The target is a fungal inhibitor I9 domain-containing protein, or possibly one domain of it, and the binder is a 123-residue nanobody, numbered sequentially along its chain. All structures and binding effects here are computed, not measured, and may be mistaken.

Target: MRFSTSLLAAAFCAVLVQGKAPLESILVSYDKNTADSVVEAAKKAIIDAGGEITHEYSIFKGFAALAPAEAKASVASVDGATVEVDQEMHIASGSKP

Starting design: QVQLVESGGGLAKPGGSLRLSCVATGTLHNIILKGWYRQAPGKDRELVAEITINGDTKYADSVKGRFTISRDDAKNAVYLQMSDLKSEDTAVYYCNIIKQRERGDHLIVRIYWGQGTRVTVSS

Predicted starting complex, target first:
Amino acid sequence: MRFSTSLLAAAFCAVLVQGKAPLESILVSYDKNTADSVVEAAKKAIIDAGGEITHEYSIFKGFAALAPAEAKASVASVDGATVEVDQEMHIASGSKP
Amino acid sequence: QVQLVESGGGLAKPGGSLRLSCVATGTLHNIILKGWYRQAPGKDRELVAEITINGDTKYADSVKGRFTISRDDAKNAVYLQMSDLKSEDTAVYYCNIIKQRERGDHLIVRIYWGQGTRVTVSS
């Protein structure tokens, strides 16, 4: 086996600007006539933005989530959606790396 | 506007029982869901049990068959009967409620939490 030590200094100079978006605890509800696909798309959007669905409800169309501000705003812009910030929950979730 | 006070926590031995109580005061109309959550040291808060206004119940898999949620509407109370306690049941237990109102065509929900009651299960 040949091992070639090519001194091609791949100057891997990636400036990675990574930040953890702060998550808010939210409660999302929908009018009874809202299509299930709208609710599922909202959950997916939250997950795709780095959030988490923390509880799914059956007595009303809705869910609880940890969501970044952009996902909260996106969900809140949908007709028939109402978003409530659960201020007391964010203390219990703590911070994670 | 809503205050929830848990009680009934304490020290129990494995295999023992405790009954948690949560009494609600304040503006108590339109409550559609009552529940119990717990948070063990170093863990996220997790659902233990919930009961809807229709009487439907839901339990975490880890407590099914051992814990029972119930309510007393005359006392504005919700209970958690805990039986066959295990060391992994050690946590702070929180009750919550969800209130619902309609504003125009929109459904608005709001969640309220109690202060928590500590349960310790050890030999």

The nanobody sits against several target strands and their neighboring loops. Its CDR3 runs past target L27, S29, D31, T82, E84 and D86, with framework W113 hydrogen-bonding to D86. Binder I32, L33, T52 and I98 cover a hydrophobic patch formed by target Y57, I59 and F60, while binder E50 hydrogen-bonds to target H55. Each mutant is built on and compared with the template, the best design so far.

## Mutant 1: I32F and V109F

I32 in CDR1 rests on target F60, and V109 in CDR3 lies against target L27, S29 and F60. Making both phenylalanine gives a predicted loss. No reliable pose emerges, perhaps because two added rings crowd F60.

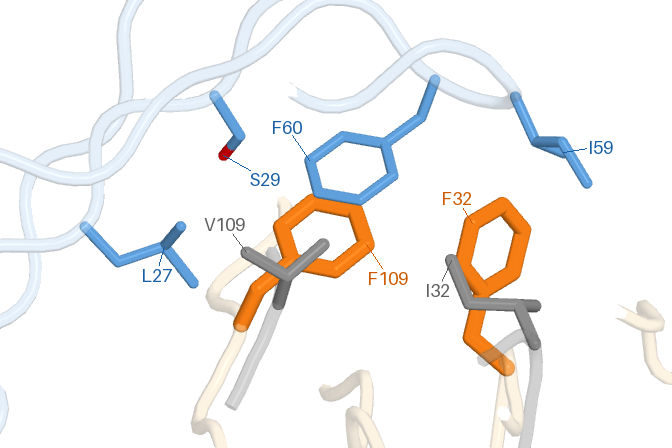
V109F and I32F near target L27, S29, I59 and F60, with old side chains gray, new ones orange and target residues blue. Dashes in these pictures mark polar contacts in a single prediction; only those that persist from model to model count as bonds in the text.

## Mutant 2: L33M and I111E

L33 in CDR1 contacts target Y57, and I111 in CDR3 contacts target D86. Predicted affinity decreases with these replacements, and the binder's placement becomes uncertain. Glutamate may be repelled by the acidic D86, though the methionine could also contribute.

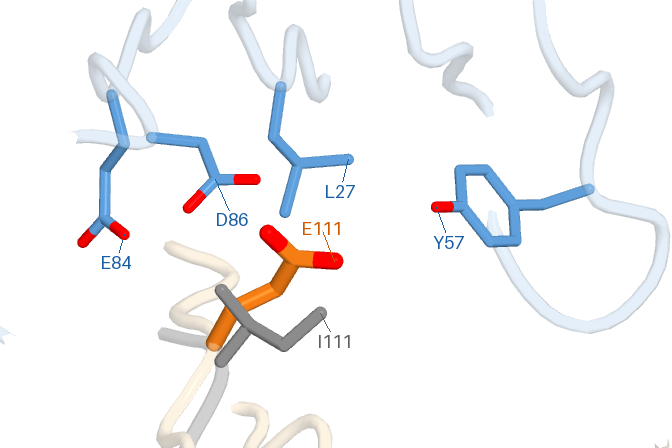
I111E beside target L27, Y57, E84 and D86.

## Mutant 3: Q100P and L107W

In CDR3, Q100 grazes target F60, while L107 makes backbone hydrogen bonds with target S29, D31 and T82. The pair is disfavored by the calculation. Without a dependable pose the cause is unclear, but proline's rigidity or tryptophan's bulk could disturb the loop.

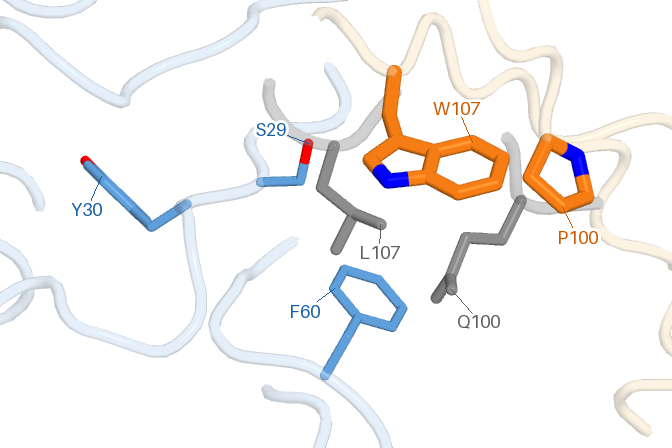
L107W and Q100P, overlaid on the earlier design's pose, with target S29, Y30 and F60.

## Mutant 4: I108V and V109P

I108 leans on target T82, and its neighbor V109 on target L27, S29 and F60. This mutant is predicted to bind better and becomes the template. Both new residues keep those partners, the pose shifts, and framework R45 reaches target E88. Proline may steady the loop while preserving a compact nonpolar contact, but its effect cannot be separated from valine's.

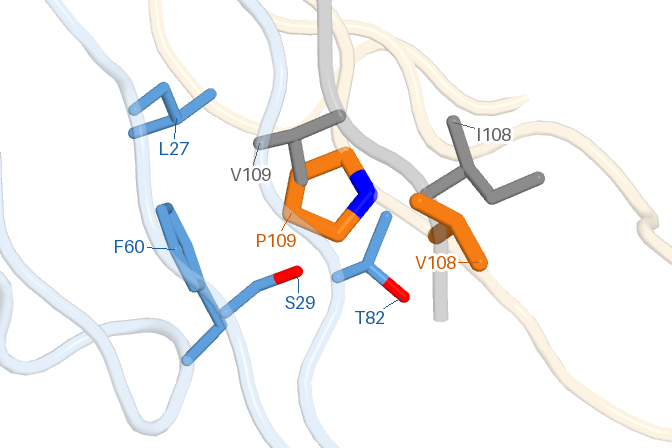
V109P and I108V against target L27, S29, F60 and T82.

## Mutant 5: P109E and I111L

P109 sits on target L27, S29 and F60, and in this template I111 also touches L27. The result is a large predicted loss, with no trustworthy pose. A carboxylate probably suits the largely nonpolar site at 109 poorly, although leucine may share responsibility.

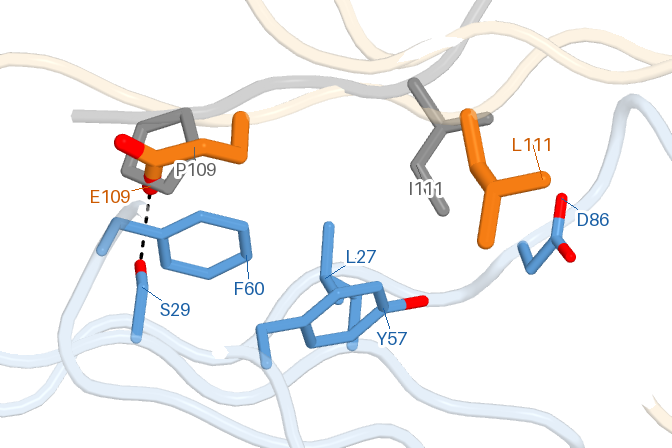
P109E and I111L near target L27, S29, Y57, F60 and D86.

## Mutant 6: R103W and H106F

Within CDR3, R103 brushes target T82 and H106 hydrogen-bonds to target D31. With aromatic hydrocarbon-rich side chains at both, predicted affinity decreases sharply and the pose is unresolved. Phenylalanine cannot donate a side-chain hydrogen bond to D31, and losing arginine removes positive charge near an acidic surface. Either could matter.

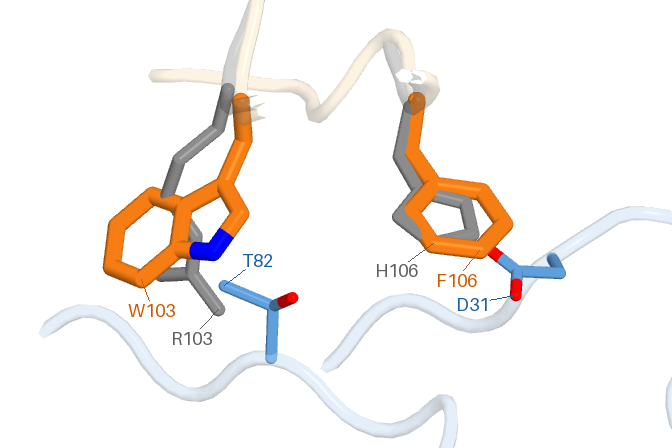
H106F and R103W, overlaid on the earlier design's pose, with target D31 and T82.

## Mutant 7: E50D and I98L

E50 in CDR2 hydrogen-bonds to target H55, and I98 in CDR3 covers target Y57 and F60. These conservative replacements bring a predicted loss. L98 keeps both partners, but the shorter D50 hardly reaches H55. The pose shifts: binder Y37 and L47 engage H55, while binder I32, R45 and I53 lose target F60, E88 and I59, respectively. Binder D44 also approaches the like-charged target E52. The new contacts apparently fail to compensate.

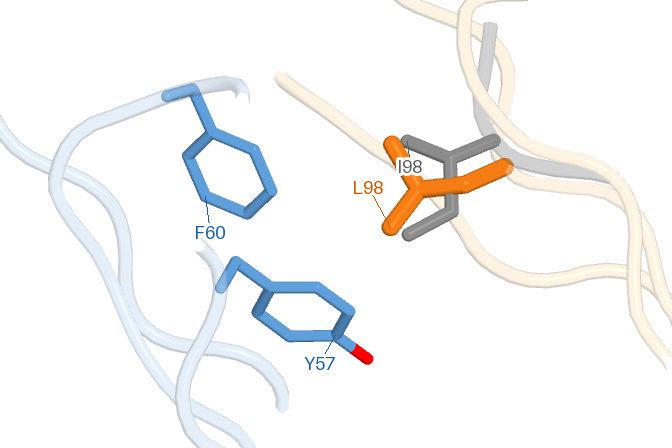
I98L beside target Y57 and F60.

## Mutant 8: R101I and H106K

R101 in CDR3 has no consistent target partner, whereas H106 hydrogen-bonds to target D31. The calculation favors this mutant, making it the new template. K106 forms a salt bridge with D31, I101 still has no lasting contact, and binder R45 leaves target E88. The charge pair is the likeliest explanation, though an indirect effect of I101 remains possible.

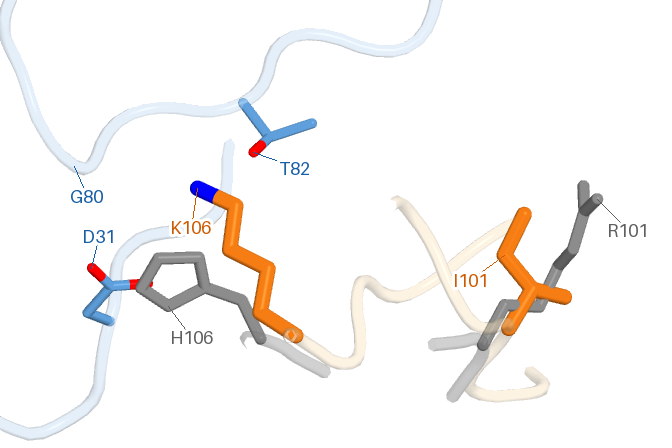
H106K and R101I with target D31, G80 and T82.

## Mutant 9: I32R and I53S

I32 now touches target I59 and F60, and I53 in CDR2 also touches I59. The mutant is predicted to bind much worse. R32 contacts I59 and hydrogen-bonds to its backbone but gives up F60, while S53 only skims I59. Binder K106 also loses its salt bridge to target D31. Polar side chains seem a poor cover for this hydrophobic loop.

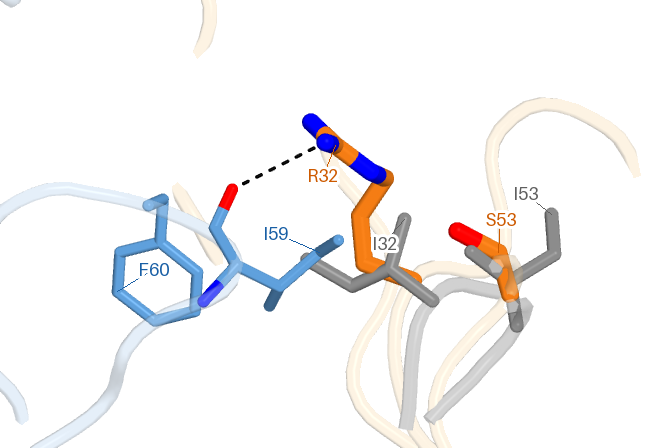
I32R and I53S near target I59 and F60.

## Mutant 10: R110P and I111F

R110 in CDR3 forms a salt bridge with target E84, and I111 lies against target D86. A large predicted loss follows, and no convincing pose is found. Proline has no hydrogen-bond donor to offer E84, and phenylalanine may be too bulky at 111.

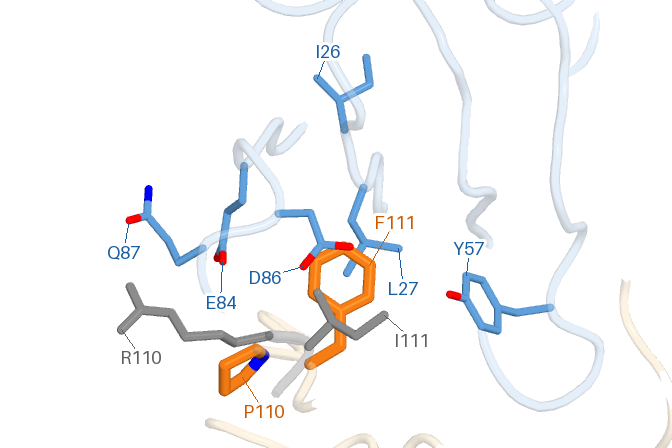
I111F and R110P among target L27, Y57, E84 and D86.

## Mutant 11: T52Y and K58Q

In CDR2, T52 meets target I59 and K58 rests against target H55. The calculation disfavors the pair. Y52 still meets I59, but Q58 largely withdraws from H55. That weakened contact may account for the loss, and the larger ring finds no new partner to offset it.

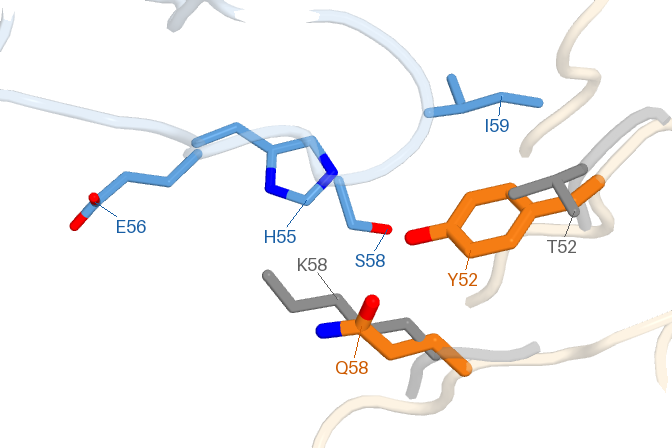
T52Y and K58Q with target H55, E56, S58 and I59.

## Mutant 12: T52K and P109K

T52 contacts target I59, while P109 contacts target L27, S29 and F60. With lysine at both, predicted affinity decreases greatly and the binder has no well-defined placement. Both charges would face mostly nonpolar surface, where shedding water is costly.

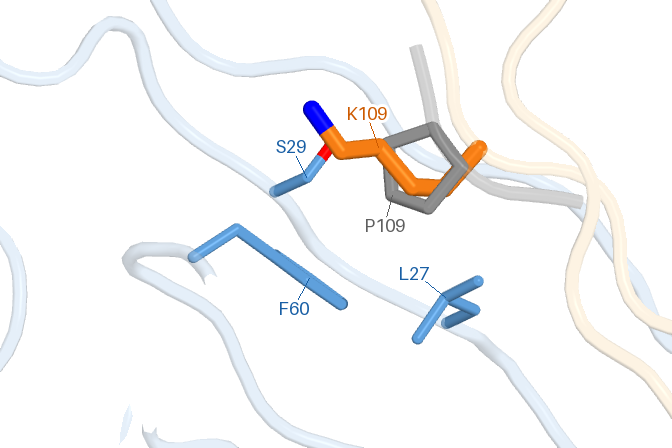
P109K near target L27, S29 and F60.

## Mutant 13: V108F and I111L

V108 sits against target T82, and I111 against target D86. This combination is predicted to bind worse. Both contacts survive, and F108 adds target E84 while L111 adds target L27, so the contacts do not explain the loss. Because L111 is compatible with a defined pose here, glutamate looks the likelier disruption in mutant 5.

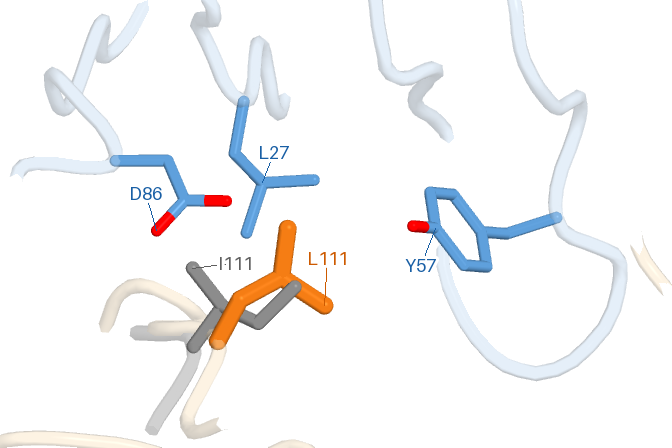
I111L beside target L27, Y57 and D86.

## Mutant 14: I32F and P109V

I32 covers target I59 and F60, and P109 covers target L27, S29 and F60. Their replacement yields a predicted loss. The new residues keep the same partners, but binder T52 loses target I59, K106 loses its salt bridge to target D31, and I111 moves from target D86 to L27. A larger ring or a looser loop may unsettle these surrounding contacts.

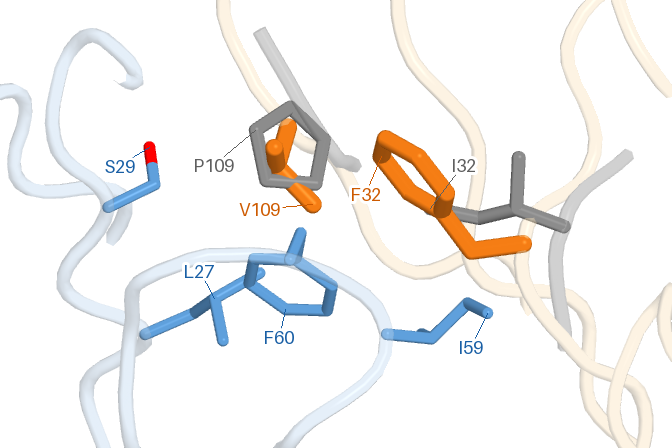
P109V and I32F against target L27, S29, I59 and F60.

## Mutant 15: R110H and I111P

R110 pairs its charge with target E84, and I111 touches target D86. Here predicted affinity increases, and both replacements enter the template. H110 lies against E84 and hydrogen-bonds to it, while P111 spans target L27 and D86. Binder V108 gains E84, and P109 loses L27. A salt bridge at 110 thus appears dispensable when a hydrogen bond remains, and a second proline may help hold the loop's shape.

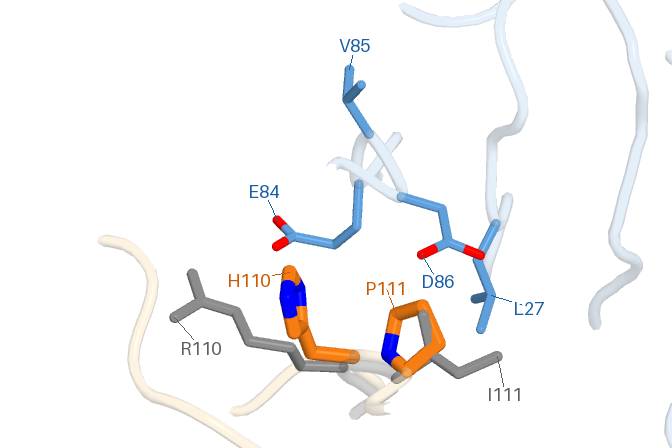
I111P and R110H with target L27, E84, V85 and D86.

## Mutant 16: D56T and E102D

Neither D56 in CDR2 nor E102 in CDR3 holds a persistent target contact. Predicted affinity is essentially unchanged, and the template stays. The new residues also lack regular partners, which probably explains the indifference.

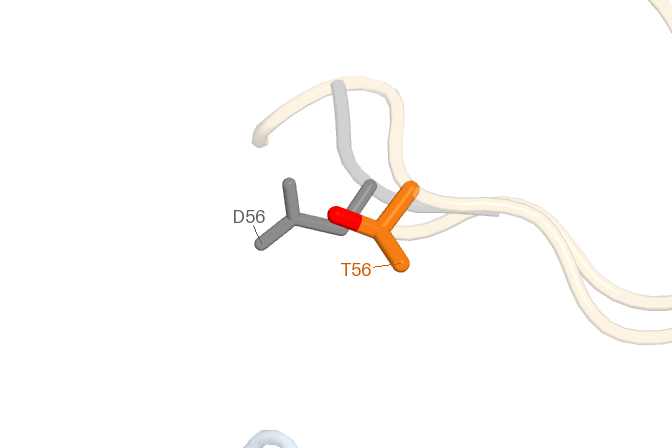
D56T, with no target residue close enough to draw.

## Mutant 17: E50T and Y112N

E50 hydrogen-bonds to target H55, and Y112 in CDR3 lightly touches target E88. The mutant is disfavored by the calculation. Neither new residue keeps a stable contact, and binder W113 loses its backbone hydrogen bond to E88, although binder R45 gains a hydrogen bond to target S25 and a salt bridge to target D86. As in mutant 7, a shorter residue at 50 gives up the H55 hydrogen bond, suggesting that reach matters.

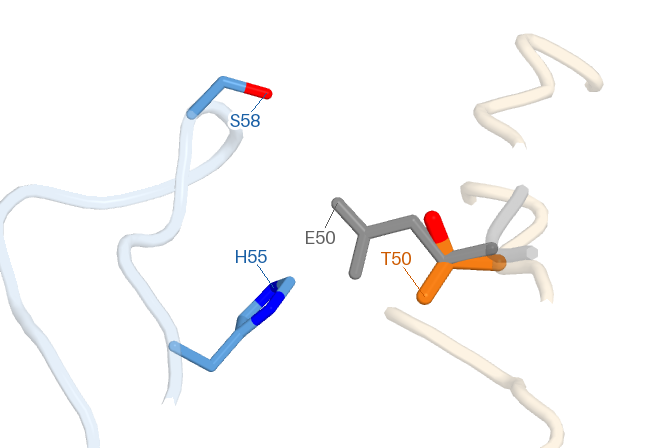
E50T near target H55 and S58.

## The resulting design

The best design is mutant 15, which carries R101I, H106K, I108V, V109P, R110H and I111P, all in CDR3. It is predicted to bind much better than the starting design, with a confidently modelled interface.

Final design: QVQLVESGGGLAKPGGSLRLSCVATGTLHNIILKGWYRQAPGKDRELVAEITINGDTKYADSVKGRFTISRDDAKNAVYLQMSDLKSEDTAVYYCNIIKQIERGDKLVPHPYWGQGTRVTVSS

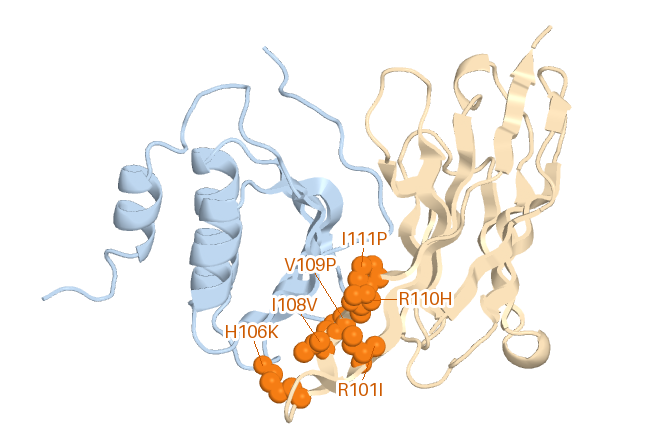
The whole final complex, with the target pale blue, the binder pale orange and side chains that differ from the start as orange spheres.

## What the target asks of a binder

Every replacement was tested with a partner, so preferences at single positions are inferences. The predictions favor a compact CDR3 segment across the target's strands: V108 on T82 and E84, P109 on S29 and F60, and P111 on L27 and D86. Around it, the target's acidic residues suit positive charges and hydrogen-bond donors. In the final model, binder K106 pairs with D31, R103 and H110 engage E84, and W113 bonds to D86 and the E88 backbone contact while lying against M89.

The target's Y57, I59 and F60 patch is best served by modest, uncharged side chains such as binder I32, L33 and T52. Beside it, the predictions favor keeping glutamate at binder position 50 to reach target H55, and lysine at 58, which hydrogen-bonds to the backbone of target E56.

The calculations argue against mutants with charges at binder positions 32, 52, 109 or 111, phenylalanine at 32, 106, 108, 109 or 111, proline at 110, or a shorter side chain at 50. Additional contacts alone do not guarantee a predicted gain. The favored combination is close fit from small nonpolar residues, with polar partners placed at the target's acidic groups.